The target is a methylated-DNA-[protein]-cysteine S-methyltransferase DNA binding domain-containing protein from Bacteria candidate phyla.

Target sequence: MPVDSFSERVIRVIGKIPKGKAATYGQIAAMVYSPRAARMVGQVLRHLPRRMTAPWHRVINSKGMISIENLNVPKPEQARRLQEEGIAVSFRDGNYWVDLKKYLWNPK

Starting binder: DDSEEIDKFLKMAKENAKYGYLIDVAIVLDGLIKDLFKEMSKKQREEVREILEAYKDKSPKAKALLKDFEKAEEEDNQ

Predicted starting complex, target first:
């Protein structure tokens, strides 16, 4: 069995985020390897295809902001997907924001 | 700590390179160069260089990352 690629590990962890919850890049990075890998996680998400089954839209930055522009899915669409799951998203100063105190995934 | 974490990333990059996951290799090395360069030892930096040199003629991304690596070296010497 070949070794899982970094991208495959990221996708697997992201697949565990429950509907209605959000996770940060650093949180995903820590679950894969190390919180120091947050940039690497962001690069994986930036290149995911539009029809990706894993819920990458649930991943945002540590300030609660939608910060990565996926090459195939624009930020307003990510915001809309979160809203459809019951996550409140506000728009201010040109950015989309989620209250992490309310919606942060807390895996057991 | 930082050194142990960097070795884990290097091991992953080498394993991904062995199996031909070159996009993932590039992602990991980009993160090391951009975020962890100053924390890397001389030996760890040489390991990064060796991977990039091995693939520079087979991957435009690896060639570009080698230039980023050389730029980081120059900035660190100032």
């Amino acid at each position: 069995m070949p070794v899982d690629s970094f991208s495959e590990r990221v996708i697997r962890v992201i697949g565990k985020i429950p509907k209605g919850k959000a996770a940060t890049y650093g949180q995903i990075a820590a679950m894969v390897y190390s919180p120091r890998a947050a940039r690497m996680v962001g690069q994986v998400l930036r290149h995911l295809p539009r029809r990706m089954t894993a819920p990458w839209h649930r991943v945002i930055n540590s300030k609660g902001m939608i910060s990565i522009e996926n090459l195939n899915v624009p930020k307003p669409e990510q915001a809309r997907r979160l809203q459809e799951e019951g996550i409140a998203v506000s728009f201010r100063d040109g950015n989309y924001w989620v209250d992490l105190k309310k919606y942060l995934w807390n895996p057991k | 700590d930082d050194s142990e974490e960097i070795d884990k990333f290097l091991k992953m990059a080498k394993e991904n390179a062995k199996y031909g996951y070159l996009i993932d290799v590039a992602i990991v090395l980009d993160g090391l160069i951009k975020d962890l360069f100053k924390e890397m030892s001389k030996k760890q930096r040489e390991e990064v260089r060796e991977i990039l040199e091995a693939y520079k003629d087979k991957s435009p991304k690896a060639k570009a990352l080698l230039k980023d690596f050389e730029k980081a070296e120059e900035e660190d010497n100032q």

Every structure and outcome I describe is a model's prediction, and none has been checked by experiment.

Variant F9L/L29M behaves as an improved binder in the model. Phe9, in the binder's first helix, lies against the target's Tyr33, Ser34, Arg36, Ala37 and Met40. Leucine keeps only Tyr33 and Met40, and Met29 makes no lasting contact. Meanwhile the binder's Leu32 reaches the target's Met40, and Asp35 gains a backbone hydrogen bond to the target's Arg36. Perhaps the smaller side chain lets the second helix settle closer. This becomes the template, the best design so far, on which we build.

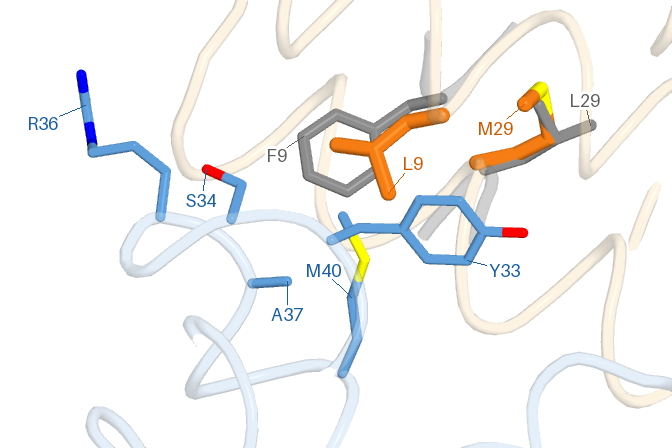
F9L/L29M near the target's Tyr33 and Met40, with old side chains in gray, new ones in orange and target residues in blue. Throughout, dashed lines are the polar contacts of just the one model drawn; some don't hold up in repeat predictions, and the text doesn't count them.

Predicted binding under K8M/K34E is severely impaired. Met8 extends the old lysine's contact with the target's Tyr33 to Arg36 and Ala37. Glu34 forms a salt bridge with the target's Arg46, where lysine only grazed Arg39. But the binder shifts, and although other salt bridges form, Asp2 loses the target's Arg36 and Glu5 loses its Ser34. The new contacts seem to come with a poorer fit overall.

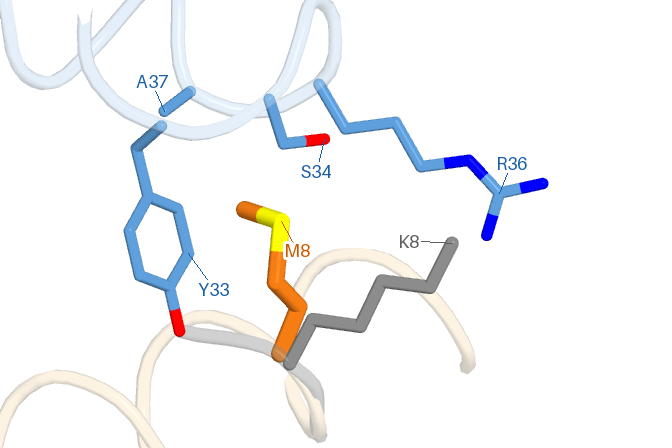
K8M near the target's Tyr33 and Arg36, with the old binder overlaid on the new pose.

If I had to sum up the prediction for D2W/E15M in a word, it'd be worse. Tryptophan rests against the target's Arg36 but gives up the salt bridge Asp2 made there, which may be the cost. Met15 loses the glutamate's faint touch on the target's Val3.

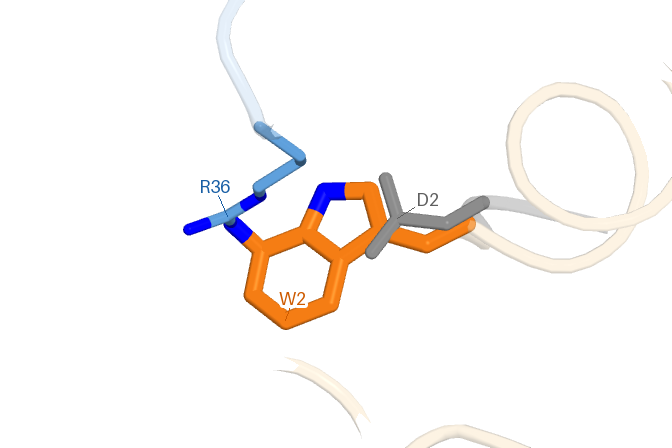
D2W beside the target's Arg36.

Variant K8R/M12K/D30P behaves as a badly compromised binder in the model, which cannot place it with confidence. In the template, Lys8 and Met12 both lean on the target's Tyr33, and Met12 also meets Phe6. A charge beside those rings could be harmful, as could a proline within the second helix.

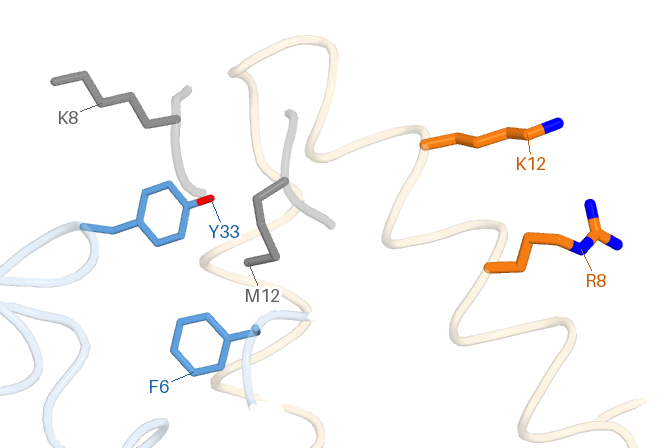
M12K and K8R near the target's Phe6 and Tyr33, with the variant overlaid on the earlier pose.

Binding under D35L/E39Q is expected to be greatly impaired, again with no reliable placement. Leucine cannot make Asp35's salt bridge to the target's Arg39, and glutamine removes a charge that just brushed its Arg36. Stripping two acids from beside these arginines plausibly weakens the attraction.

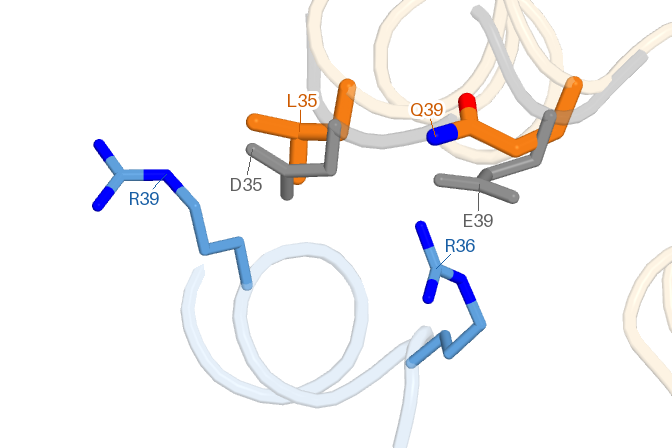
D35L/E39Q with the target's Arg36 and Arg39.

In a word, the forecast for N16Y/K18E/K34F is better. Tyr16 keeps the asparagine's hydrogen bond to the backbone of the target's Phe6 and spreads its ring over Val3, Ser5 and Phe6. Phe34 lies against the target's Arg39, replacing a like charge with a flat surface that suits arginine. Glu18 makes no stable contact. The binder's Glu5 trades the target's Ser34 for a salt bridge to Arg36, and Asp30 pairs with the target's Arg39. We can't divide the credit, and all three substitutions enter the template.

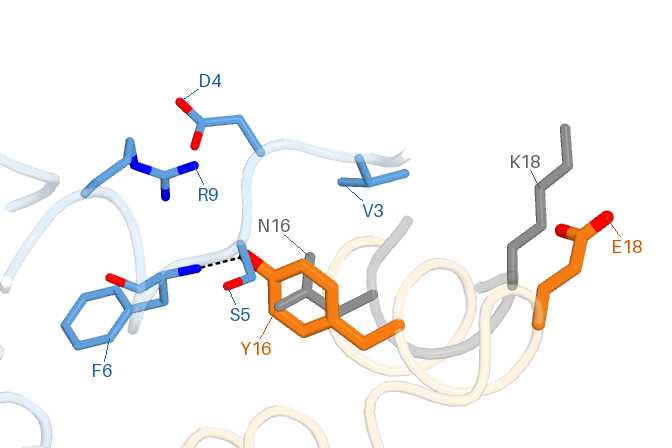
N16Y and K18E, with the target's Val3 through Phe6 and Arg9.

Variant Y16D/Y19N/D30E is modelled as a much weaker binder. Asp16 retains only the target's Ser5, dropping the backbone hydrogen bond, and Asn19 no longer reaches the target's Val3. Glu30, despite keeping the charge, loses the target's Arg39 and Gln43. Small polar residues probably cannot cover the target's N-terminal loop as the tyrosines do.

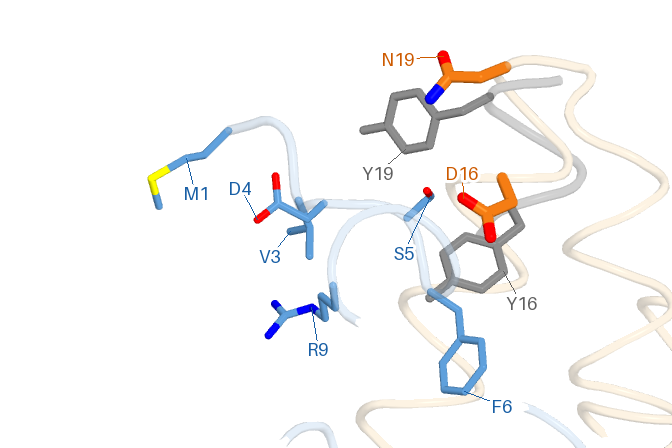
Y16D and Y19N beside the target's Val3, Ser5 and Phe6.

Computed binding under D24E/D30N is sharply impaired. Asp24, in the second helix, hydrogen-bonds to the target's Ser5 and Ser7 and to the backbone of Phe6 and Ser7, just where a target helix begins. A short carboxylate is well suited to capping that spot, while glutamate, one carbon longer, keeps only a bond to Ser7. Asn30 still touches the target's Arg39 and Gln43 but forfeits the salt bridge.

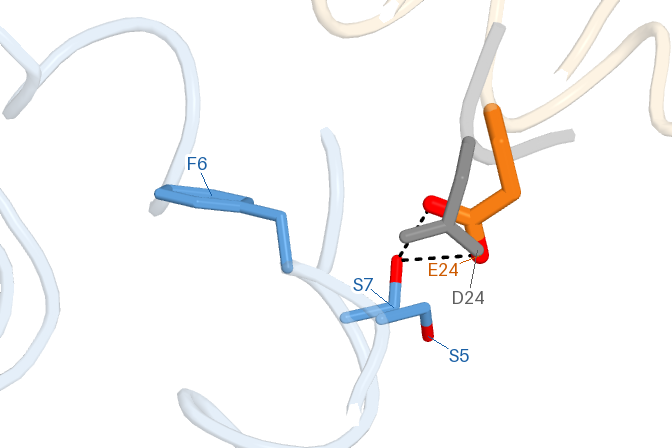
D24E with the target's Ser5, Phe6 and Ser7.

My one-word summary of the prediction for L22D/A26Y is better. Neither original residue holds a contact with the target, nor does Asp22. Tyr26, however, reaches from the second helix to the target's His47. That ring-to-ring contact is the likelier explanation, though it isn't tested alone. Both substitutions join the template.

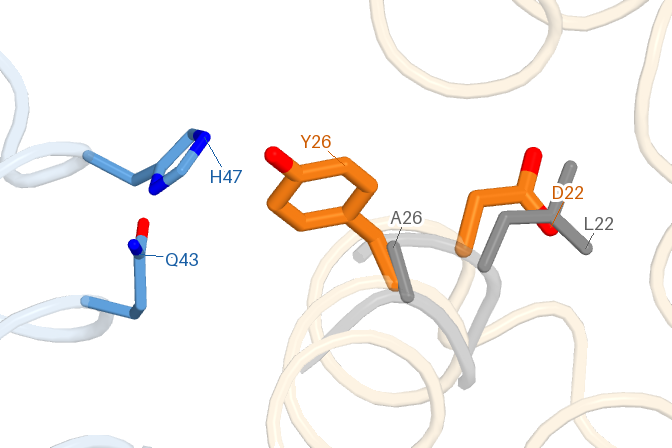
A26Y and L22D, with the target's Gln43 and His47.

Variant E5T/D24N comes out of the model as a seriously compromised binder with no dependable pose. Threonine cannot make Glu5's salt bridge to the target's Arg36. Asparagine keeps Asp24's size but loses the charge facing the target's Ser5 to Ser7. Alongside D24E, this suggests that both length and charge matter there, although each came with a second substitution.

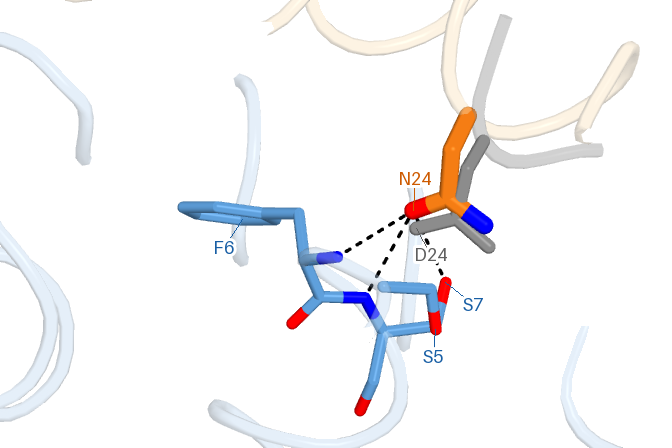
D24N with the target's Ser5, Phe6 and Ser7.

Predicted binding under M12L/I23E/V28I is heavily impaired, and the placement is uncertain. In the template, Met12 touches the target's Phe6 and Tyr33, Ile23 its His47, and Val28 its Met40. Two substitutions reshape hydrophobic contacts and the third puts a charge into one, so any could be responsible.

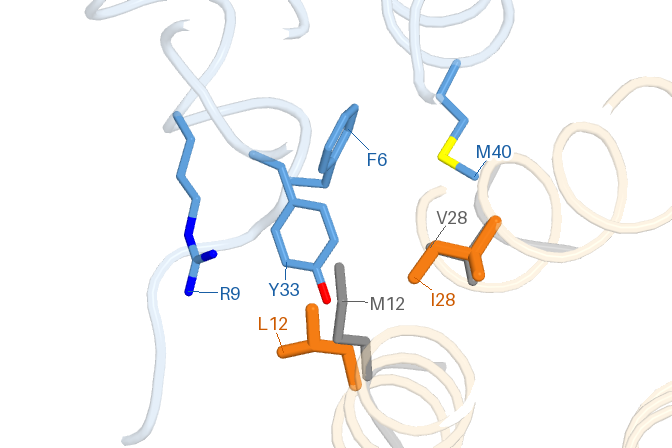
M12L and V28I with the target's Phe6, Tyr33 and Met40.

Summed up briefly, L9Q/M12Q/F34K is predicted to be far worse. Gln9 loses the target's Met40 and hardly meets Tyr33, while Gln12 lets go of both Phe6 and Tyr33. Polar amides seem a poor match for this greasy patch. Lys34 still touches the target's Arg39, but brings a positive charge back to it.

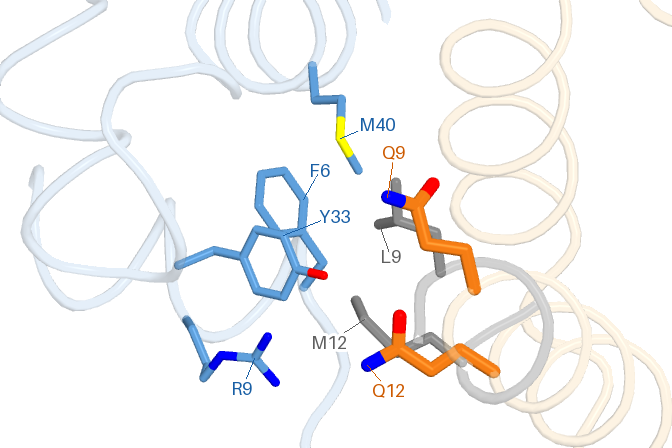
L9Q and M12Q near the target's Phe6, Tyr33 and Met40.

Variant L9F/F34N behaves as a compromised binder in the model. The restored Phe9 meets the target's Ala37 and Met40 but leaves Tyr33, and Asn34 offers the target's Arg39 less surface than a ring does. Farther off, Tyr26 loses the target's His47 and Ile27 its Phe6. This fits the idea that leucine lets the binder sit better, without isolating it.

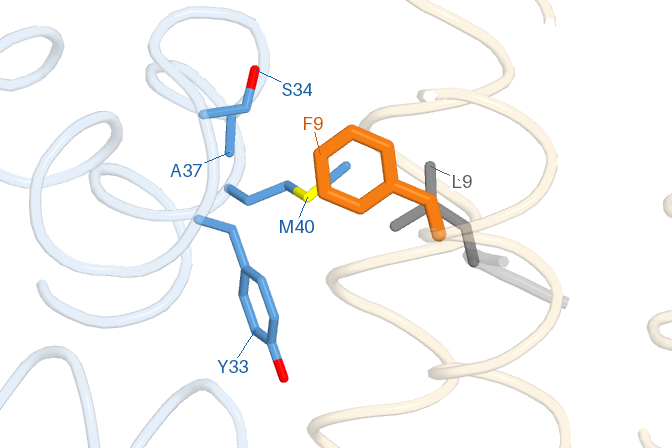
L9F with the target's Tyr33, Ala37 and Met40.

Binding under E5M/Y21H is expected to be impaired. Met5 lies against the target's Tyr33 and Arg36 and makes a backbone hydrogen bond with Tyr33, but the salt bridge to Arg36 is gone. In the binder's loop, His21 only skims the target's Ser5, on which tyrosine rested. The added contacts apparently don't repay these losses.

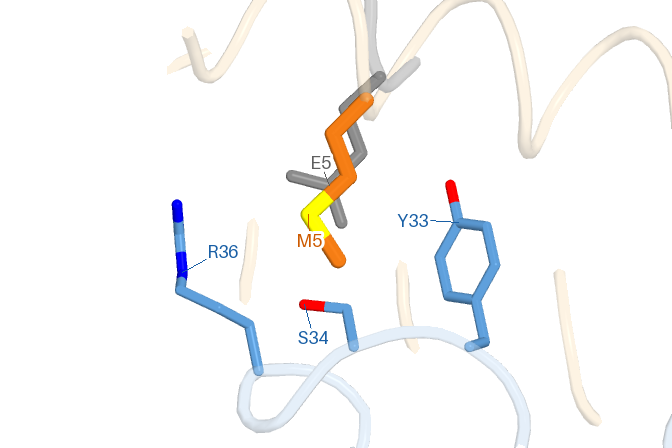
E5M with the target's Tyr33, Ser34 and Arg36.

The computed verdict on M12G/D35E is much worse. Glu35 keeps the aspartate's contact with the target's Arg39, adding Ala37 and a hydrogen bond to the Arg39 backbone. Glycine, though, abandons the target's Phe6 and Tyr33 and may loosen the first helix, where Glu5 and Lys8 also lose their partners. I suspect the glycine most.

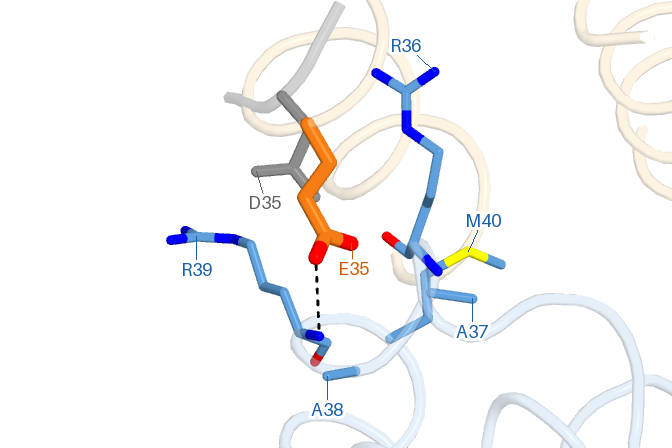
D35E with the target's Arg36 through Met40.

Variant Y26F/F34K is modelled as a severely compromised binder. Phe26 lacks only the tyrosine's hydroxyl, yet it loses the target's His47, as does the binder's Ile23. Lys34 places its positive charge close to the target's Arg39, where repulsion is likely. Either substitution may contribute.

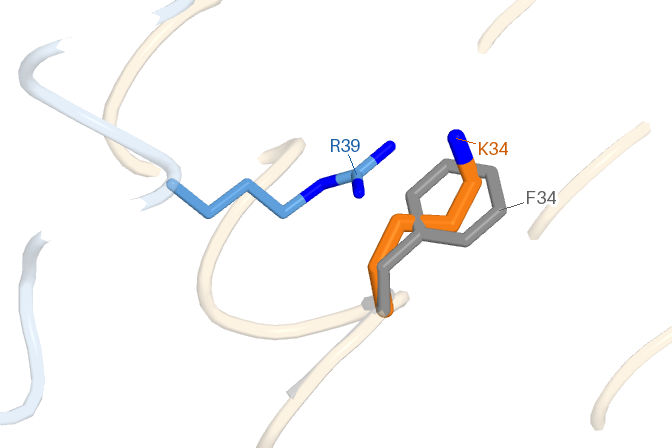
F34K beside the target's Arg39.

The best design overall is therefore the template carrying F9L/N16Y/K18E/L22D/A26Y/L29M/K34F. It ranks far above the start, and its predicted interface is confident.

Final binder: DDSEEIDKLLKMAKEYAEYGYDIDVYIVMDGLIFDLFKEMSKKQREEVREILEAYKDKSPKAKALLKDFEKAEEEDNQ

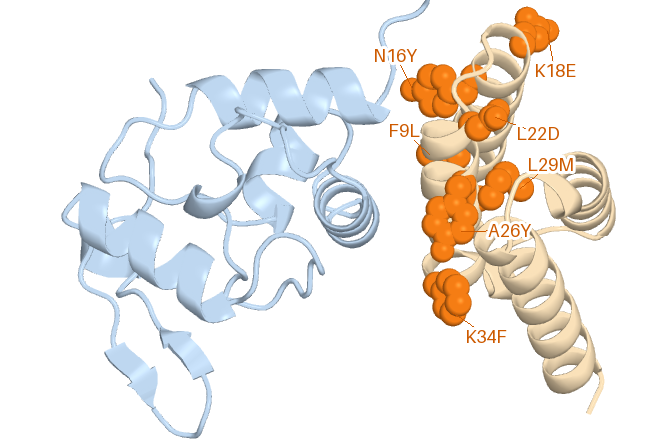
The final complex, with the target in pale blue, the binder in pale orange and the side chains changed from the start as orange spheres.

So what does this target want? The predictions favor a hydrophobic center, with the binder's Leu9, Met12, Ile27 and Val28 covering the target's Phe6, Tyr33 and Met40. They favor aspartate at binder position 24 to cap the target's Ser5 to Ser7, and tyrosines at 16, 19 and 21 along its N-terminal loop. The target's His47 is best met by Tyr26 and Ile23. Its Arg36 suits acids at binder positions 2 and 5, and its Arg39 suits aspartates at 30 and 35 with a phenylalanine at 34.

Since the substitutions always came in groups, each preference is an inference. With that caution, the predictions argue against polar residues or glycine in the center, proline in the second helix, lysine beside the target's Arg39, any lengthening or neutralizing of the binder's Asp24, and trading salt bridges for extra hydrophobic contact.